The nanobody studied here covers a surface of helices, loops and strands on an HTH arsR-type domain-containing protein from Bacillota. A patch of nonpolar side chains lies beside an exposed histidine, with acidic and basic residues around the rim. All structures and outcomes are computed, so they describe predicted binding rather than anything measured.

Target sequence: MLEGVKIEALSRLFKVFGEPTRIKILWALNVHELCVLDICEVLDMTKSAVSHQLSTLKEAKLVKSRREGKEVYYSLDDEHVKEIFETGIVHVSHRCREGEKE

Starting nanobody: EVQLVESGGGLVQAGGSLRLFCAASGFTVSSAVIAWLRQAPGKRREWVALINTEGQLLYADSVKDRFTISRDNAKNTVSLQMNSLKPEDTAIYFCARVDRGRVDLWGQGTQVTVSS

Residues are numbered sequentially along each chain, not by an antibody scheme. In the starting complex, CDR2 lies across the target's Val31, CDR3 runs from His32 toward Arg66, Glu68 and Tyr73, and the framework meets Asp38, Glu41 and Val42. Mutations are always in the binder, and each candidate is compared with the parent sequence, the best design up to that point.

The first candidate, L58F, enlarges a CDR2 leucine that packs against the target's Ala28, Val31 and Val42. Predicted affinity decreases sharply, and no reliable binding arrangement emerges. Phenylalanine is also hydrophobic, but its rigid ring may not fit among these small side chains.

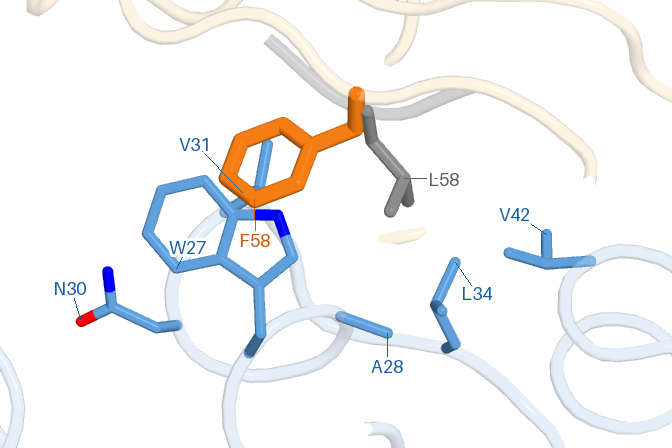
L58F overlaid on the parent's pose near target Ala28, Val31 and Val42, with the old side chain gray, the new one orange and target residues blue. Dashes in these pictures mark polar contacts in a single prediction; the text counts only contacts that most of the models share.

L58Q puts a polar amide at the same site. This candidate is predicted to bind far worse and cannot be placed with confidence. Burying an amide against alanine and valine probably sacrifices its hydrogen bonds to water without replacing them.

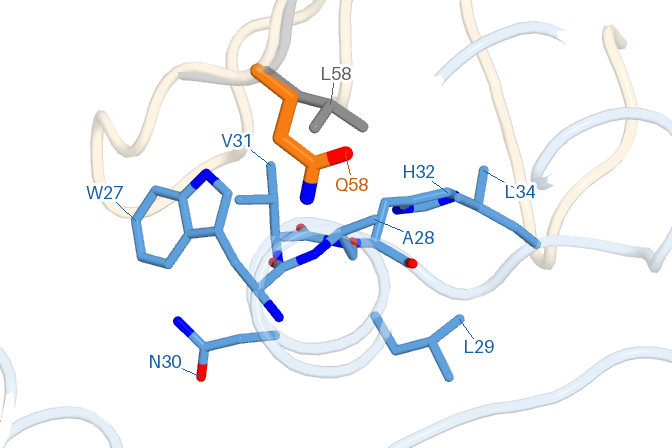
L58Q overlaid on the parent's pose near target Trp27, Ala28 and Val31.

In CDR3, R102N replaces an arginine that rests on the target's Glu68 and Tyr73 and forms a salt bridge with the glutamate. Predicted affinity decreases. Asn102 hydrogen-bonds to both residues, while binder Gln56 gains packing on Trp27 and binder Arg100 on Arg66. These contacts apparently do not make up for losing a long, positively charged side chain.

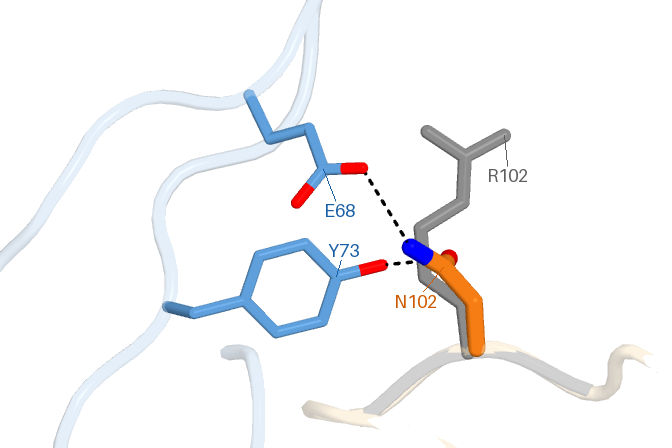
R102N with target Glu68 and Tyr73.

The mutation V33S alters a CDR1 valine that leans on the target's His32. Predicted affinity is essentially unchanged, and the parent sequence is retained. Ser33 hydrogen-bonds to the histidine, suggesting an even trade between a small polar contact and a small nonpolar one.

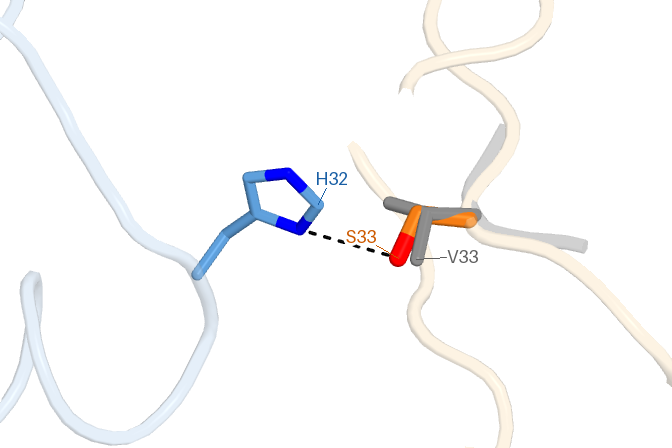
V33S with target His32.

Y59V removes an aromatic ring from CDR2, at a position that only grazes the target's Val42. The candidate is predicted to bind better and becomes the parent sequence. Val59 is just as peripheral, but its neighbors adjust: Gln56 packs on the target's Trp27, and the Leu57 backbone hydrogen-bonds to that tryptophan. Binder Asp61 meets Leu43 and is no longer close to the like-charged Asp44. The benefit therefore seems indirect, arising from how the binder settles.

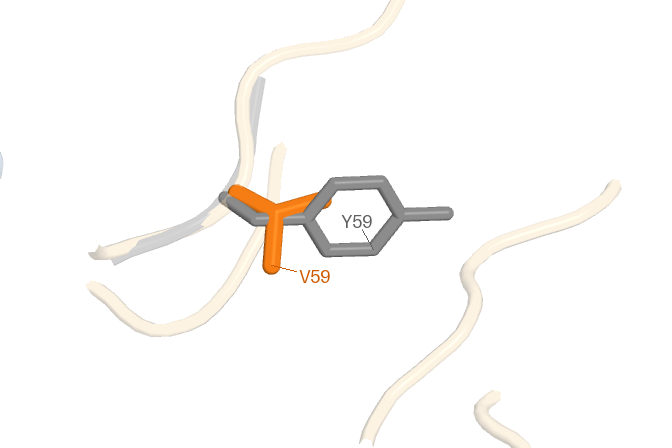
Y59V, with no target residue close enough to be drawn.

The next candidate combines R100L and G101E in CDR3. Arg100 makes a backbone hydrogen bond to the target's Arg66, despite their like charges, and Gly101 makes one to His32. Predicted affinity decreases steeply, with no credible pose. A glutamate could crowd the loop or be repelled by the target's Glu33 and Glu68, although the effects of the two mutations cannot be separated.

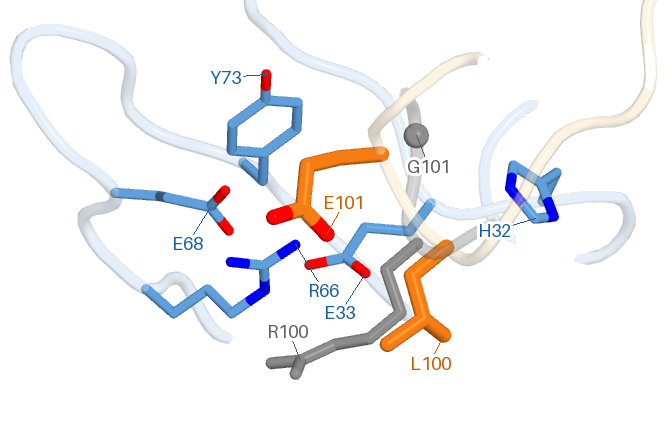
R100L and G101E overlaid on the parent's pose near target His32, Glu33, Arg66 and Glu68.

L57M changes a CDR2 residue that engages the target's Trp27 through its backbone. Predicted affinity increases, and the mutation is carried forward. Met57 keeps that bond. Elsewhere, binder Glu46 packs on Glu41, the Trp47 backbone bonds to the same glutamate, and Gln56 bonds to Asn30, while Leu50 eases away from His32. A small repositioning may be responsible, since no contact of the methionine side chain explains the gain.

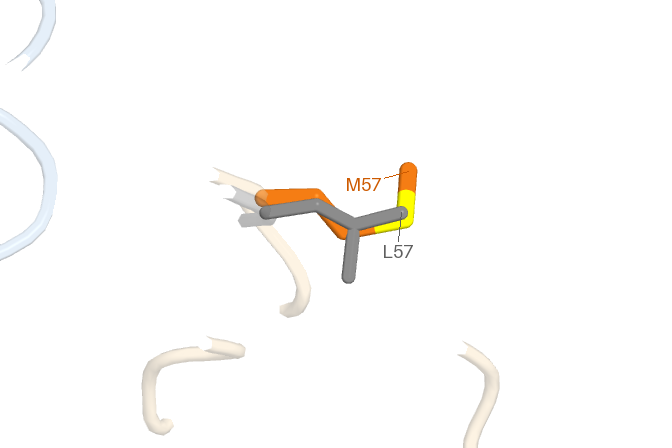
L57M, with no target residue close enough to be drawn.

With L58V, the leucine lying on the target's Ala28, Val31 and Val42 is shortened. The result is predicted to bind much worse, and its placement is unreliable. Valine is nonpolar but probably too short to fill the space between these residues.

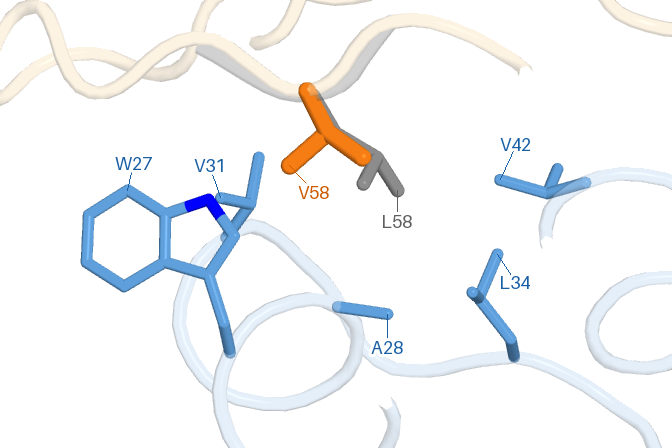
L58V overlaid on the parent's pose near target Ala28, Val31 and Val42.

M57I substitutes a branched side chain for the methionine whose backbone bonds to the target's Trp27. Predicted affinity holds steady, so methionine stays. Ile57 preserves the bond, as expected for a contact made by the main chain.

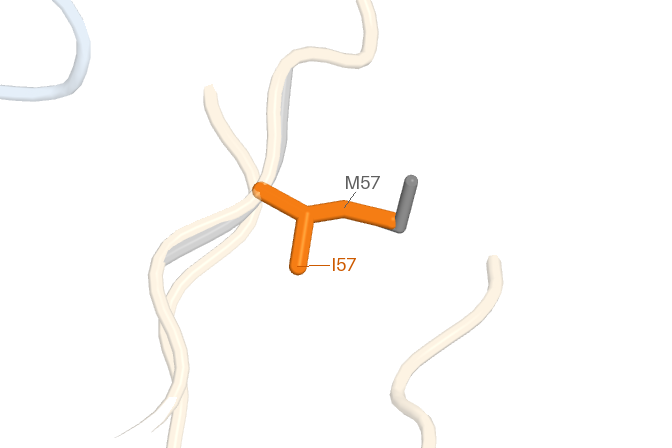
M57I, with no target residue close enough to be drawn.

N52D and R102E together introduce negative charge into CDR2 and CDR3. Asn52 packs on the target's Val31 and hydrogen-bonds to its backbone, while Arg102 pairs with Glu68 and lies on Tyr73. A large decrease in predicted affinity follows, and the complex is no longer confidently modelled. Glu102 would face a like charge, and Asp52 lacks asparagine's side-chain hydrogen-bond donor. Either or both could be responsible.

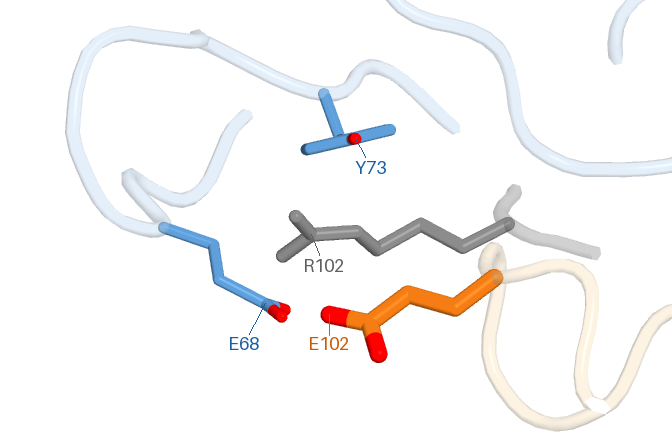
R102E overlaid on the parent's pose near target Glu68 and Tyr73.

Another pair, Q56N and R102K, shortens one amide and exchanges one cation for another. In the parent sequence, Gln56 packs on the target's Trp27 and hydrogen-bonds to Asn30, Lys82 and Glu86, while Arg102 engages Glu68 and Tyr73. This candidate is predicted to bind better, and both mutations are kept. Lys102 maintains the salt bridge and the tyrosine packing. Asn56 stays on Trp27 but gives up its hydrogen bonds, and binder Asn52 gains one to the Asn30 backbone. CDR2 may sit more comfortably, but neither mutation can be credited alone.

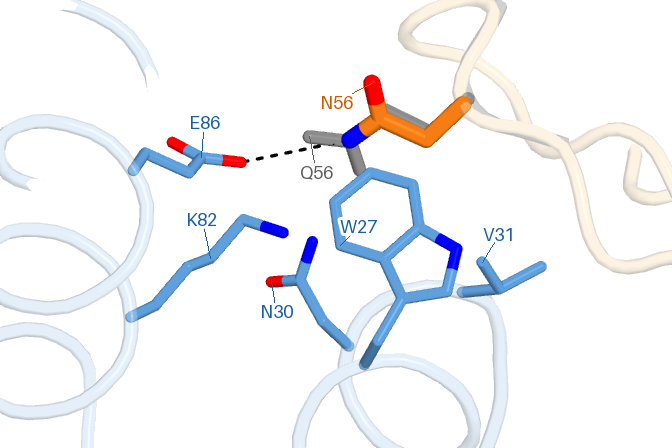
Q56N with target Trp27, Asn30, Val31, Lys82 and Glu86.

D99Y places an aromatic ring in CDR3, where the aspartate only brushes the target's His32. There is no appreciable change in predicted affinity, and the mutation is not adopted. Tyr99 makes equally little contact, suggesting that this side chain contributes little to the interface.

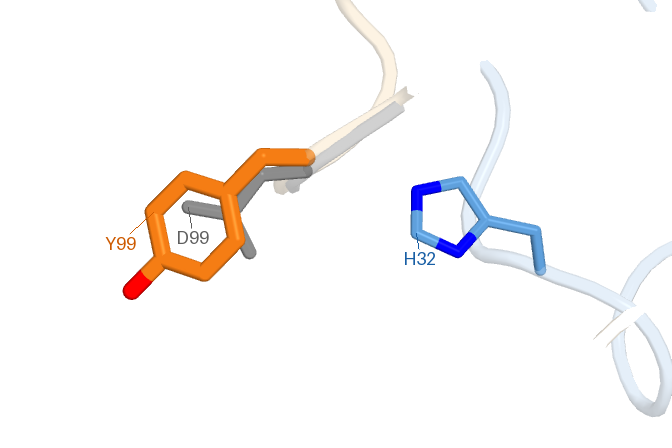
D99Y with target His32.

L58M offers the target's Ala28, Val31 and Val42 an unbranched side chain in place of leucine. Predicted affinity decreases. Met58 still packs on the same residues, so the contacts alone do not explain the loss. Its greater flexibility and different shape may give a less snug fit.

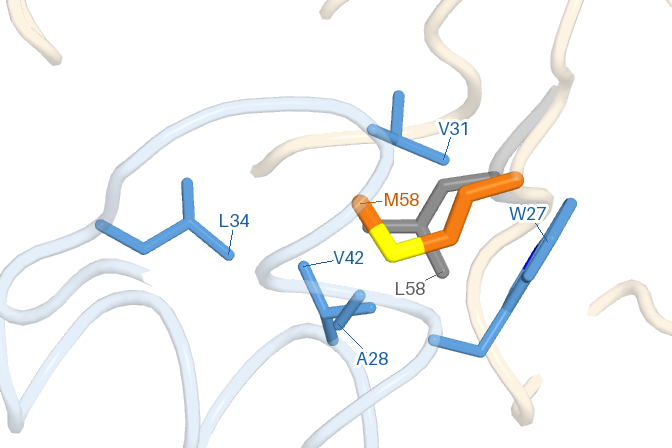
L58M with target Ala28, Val31 and Val42.

L58F is then applied to the current parent sequence, where leucine still contacts the target's Ala28, Val31 and Val42. Again the candidate is predicted to bind far worse, without a dependable pose. The intervening CDR2 mutations apparently create no room for the ring.

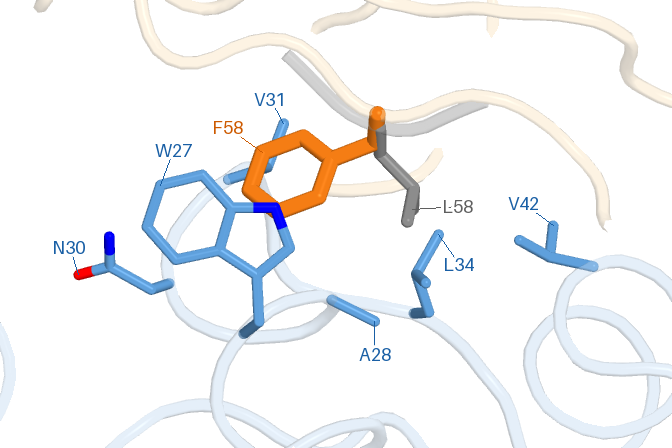
L58F overlaid on the current parent's pose near target Ala28, Val31 and Val42.

V33P and N56G change the binder residues that pack on the target's His32 and Trp27, respectively. Predicted affinity decreases greatly. Pro33 keeps the histidine contact and Leu50 regains its own, but Gly56 leaves Trp27 and only skims Val31. Also lost are the Met57 bond to Trp27, the Asn52 bond to Asn30 and the Glu46 packing on Glu41. This pattern suggests a loosened CDR2, though proline may also distort CDR1.

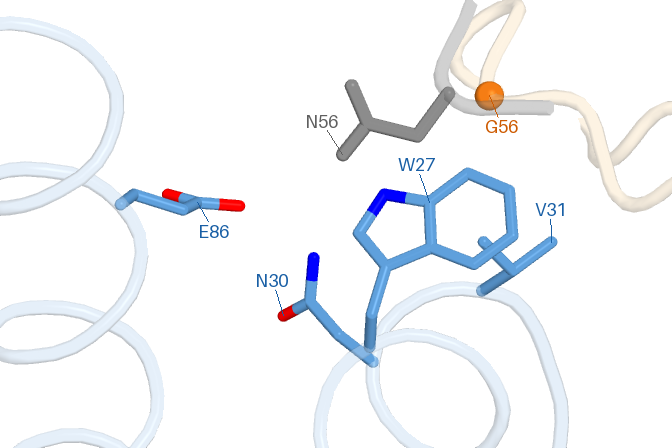
N56G with target Trp27, Asn30, Val31 and Glu86.

L50R introduces a long, charged side chain at a CDR2 position in only light contact with the target's Val31 and His32. The candidate is predicted to bind much worse, and no trustworthy complex results. Arginine probably finds neither room nor a charge partner here, so light contact need not mean a position is free to vary.

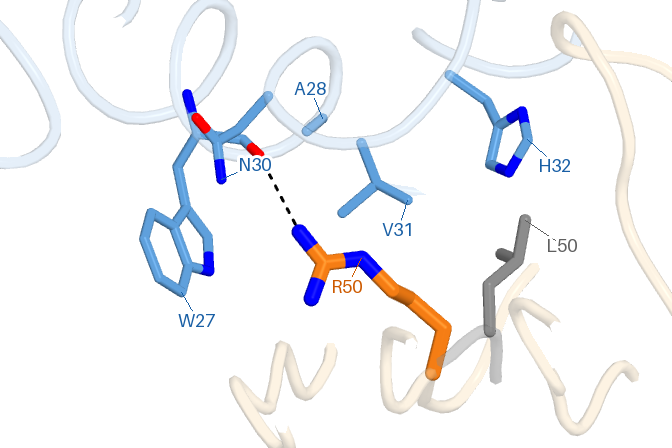
L50R overlaid on the parent's pose near target Val31 and His32.

R100K exchanges basic residues in CDR3, where the Arg100 backbone now bonds to the target's His32 and Arg66 and its charge lies near that arginine. Predicted affinity stays about level, leaving the parent sequence in place. Lys100 keeps the backbone bonds, and although the close approach of like charges disappears, this seems to matter little.

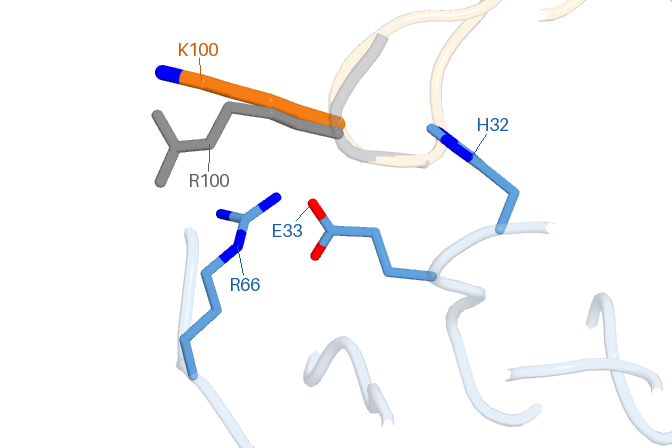
R100K with target His32, Glu33 and Arg66.

G101K and K102R alter adjacent CDR3 residues: the glycine bonded through its backbone to the target's His32, and the lysine that meets Glu68 and Tyr73. Predicted affinity decreases drastically, and the binder has no well-defined placement. Because earlier parent sequences accommodate Arg102, the loss of glycine is the likelier cause, although it is not tested alone.

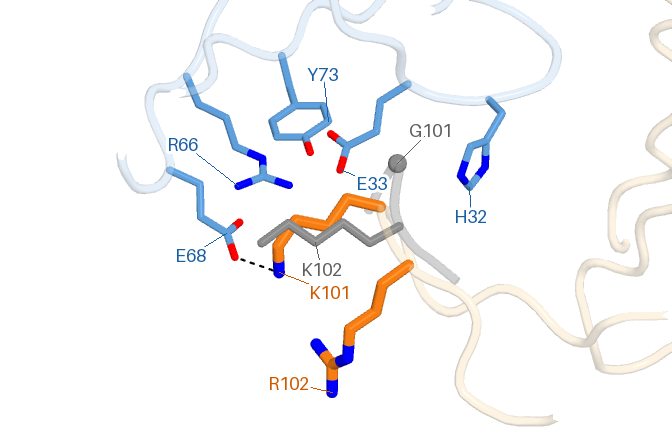
G101K and K102R with target His32, Glu33, Arg66, Glu68 and Tyr73.

The best design overall carries Q56N, L57M, Y59V and R102K. It is predicted to bind far better than the starting nanobody, and its interface is modelled with confidence.

Final nanobody: EVQLVESGGGLVQAGGSLRLFCAASGFTVSSAVIAWLRQAPGKRREWVALINTEGNMLVADSVKDRFTISRDNAKNTVSLQMNSLKPEDTAIYFCARVDRGKVDLWGQGTQVTVSS

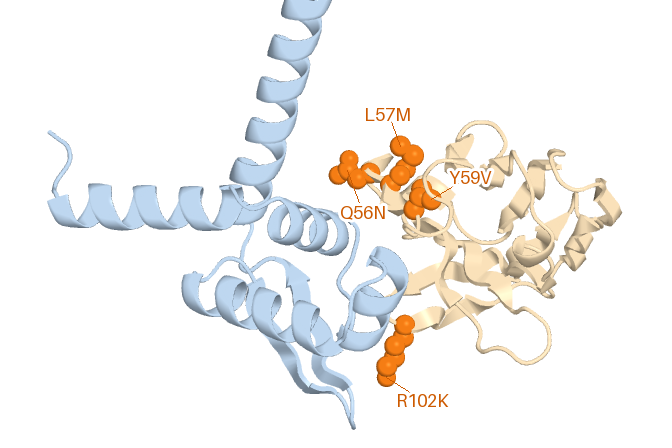
The final complex, with the target pale blue, the binder pale orange and side chains that differ from the start shown as orange spheres.

Against this target, the predictions favor leucine at binder position 58, fitted to Ala28, Val31 and Val42; shorter, aromatic and polar replacements fare very poorly, and even methionine falls short. Around it, they favor a CDR2 with Asn52 bonded to the target backbone at Asn30 and Val31, Asn56 against Trp27, methionine or isoleucine at 57 and valine rather than tyrosine at 59. The target's Glu68 and Tyr73 are best met by a long cation at 102, while His32 accepts valine or serine at 33 and backbone bonds from CDR3. Binder Trp47 against Asp38 and Val42, Asp61 along the Val42 backbone and Glu54 paired with Lys82 persist throughout, but are never varied. The predictions argue against arginine at 50 and, less certainly because these mutations come in pairs, against replacing Gly101, placing acids at 52 and 102, or combining proline at 33 with glycine at 56.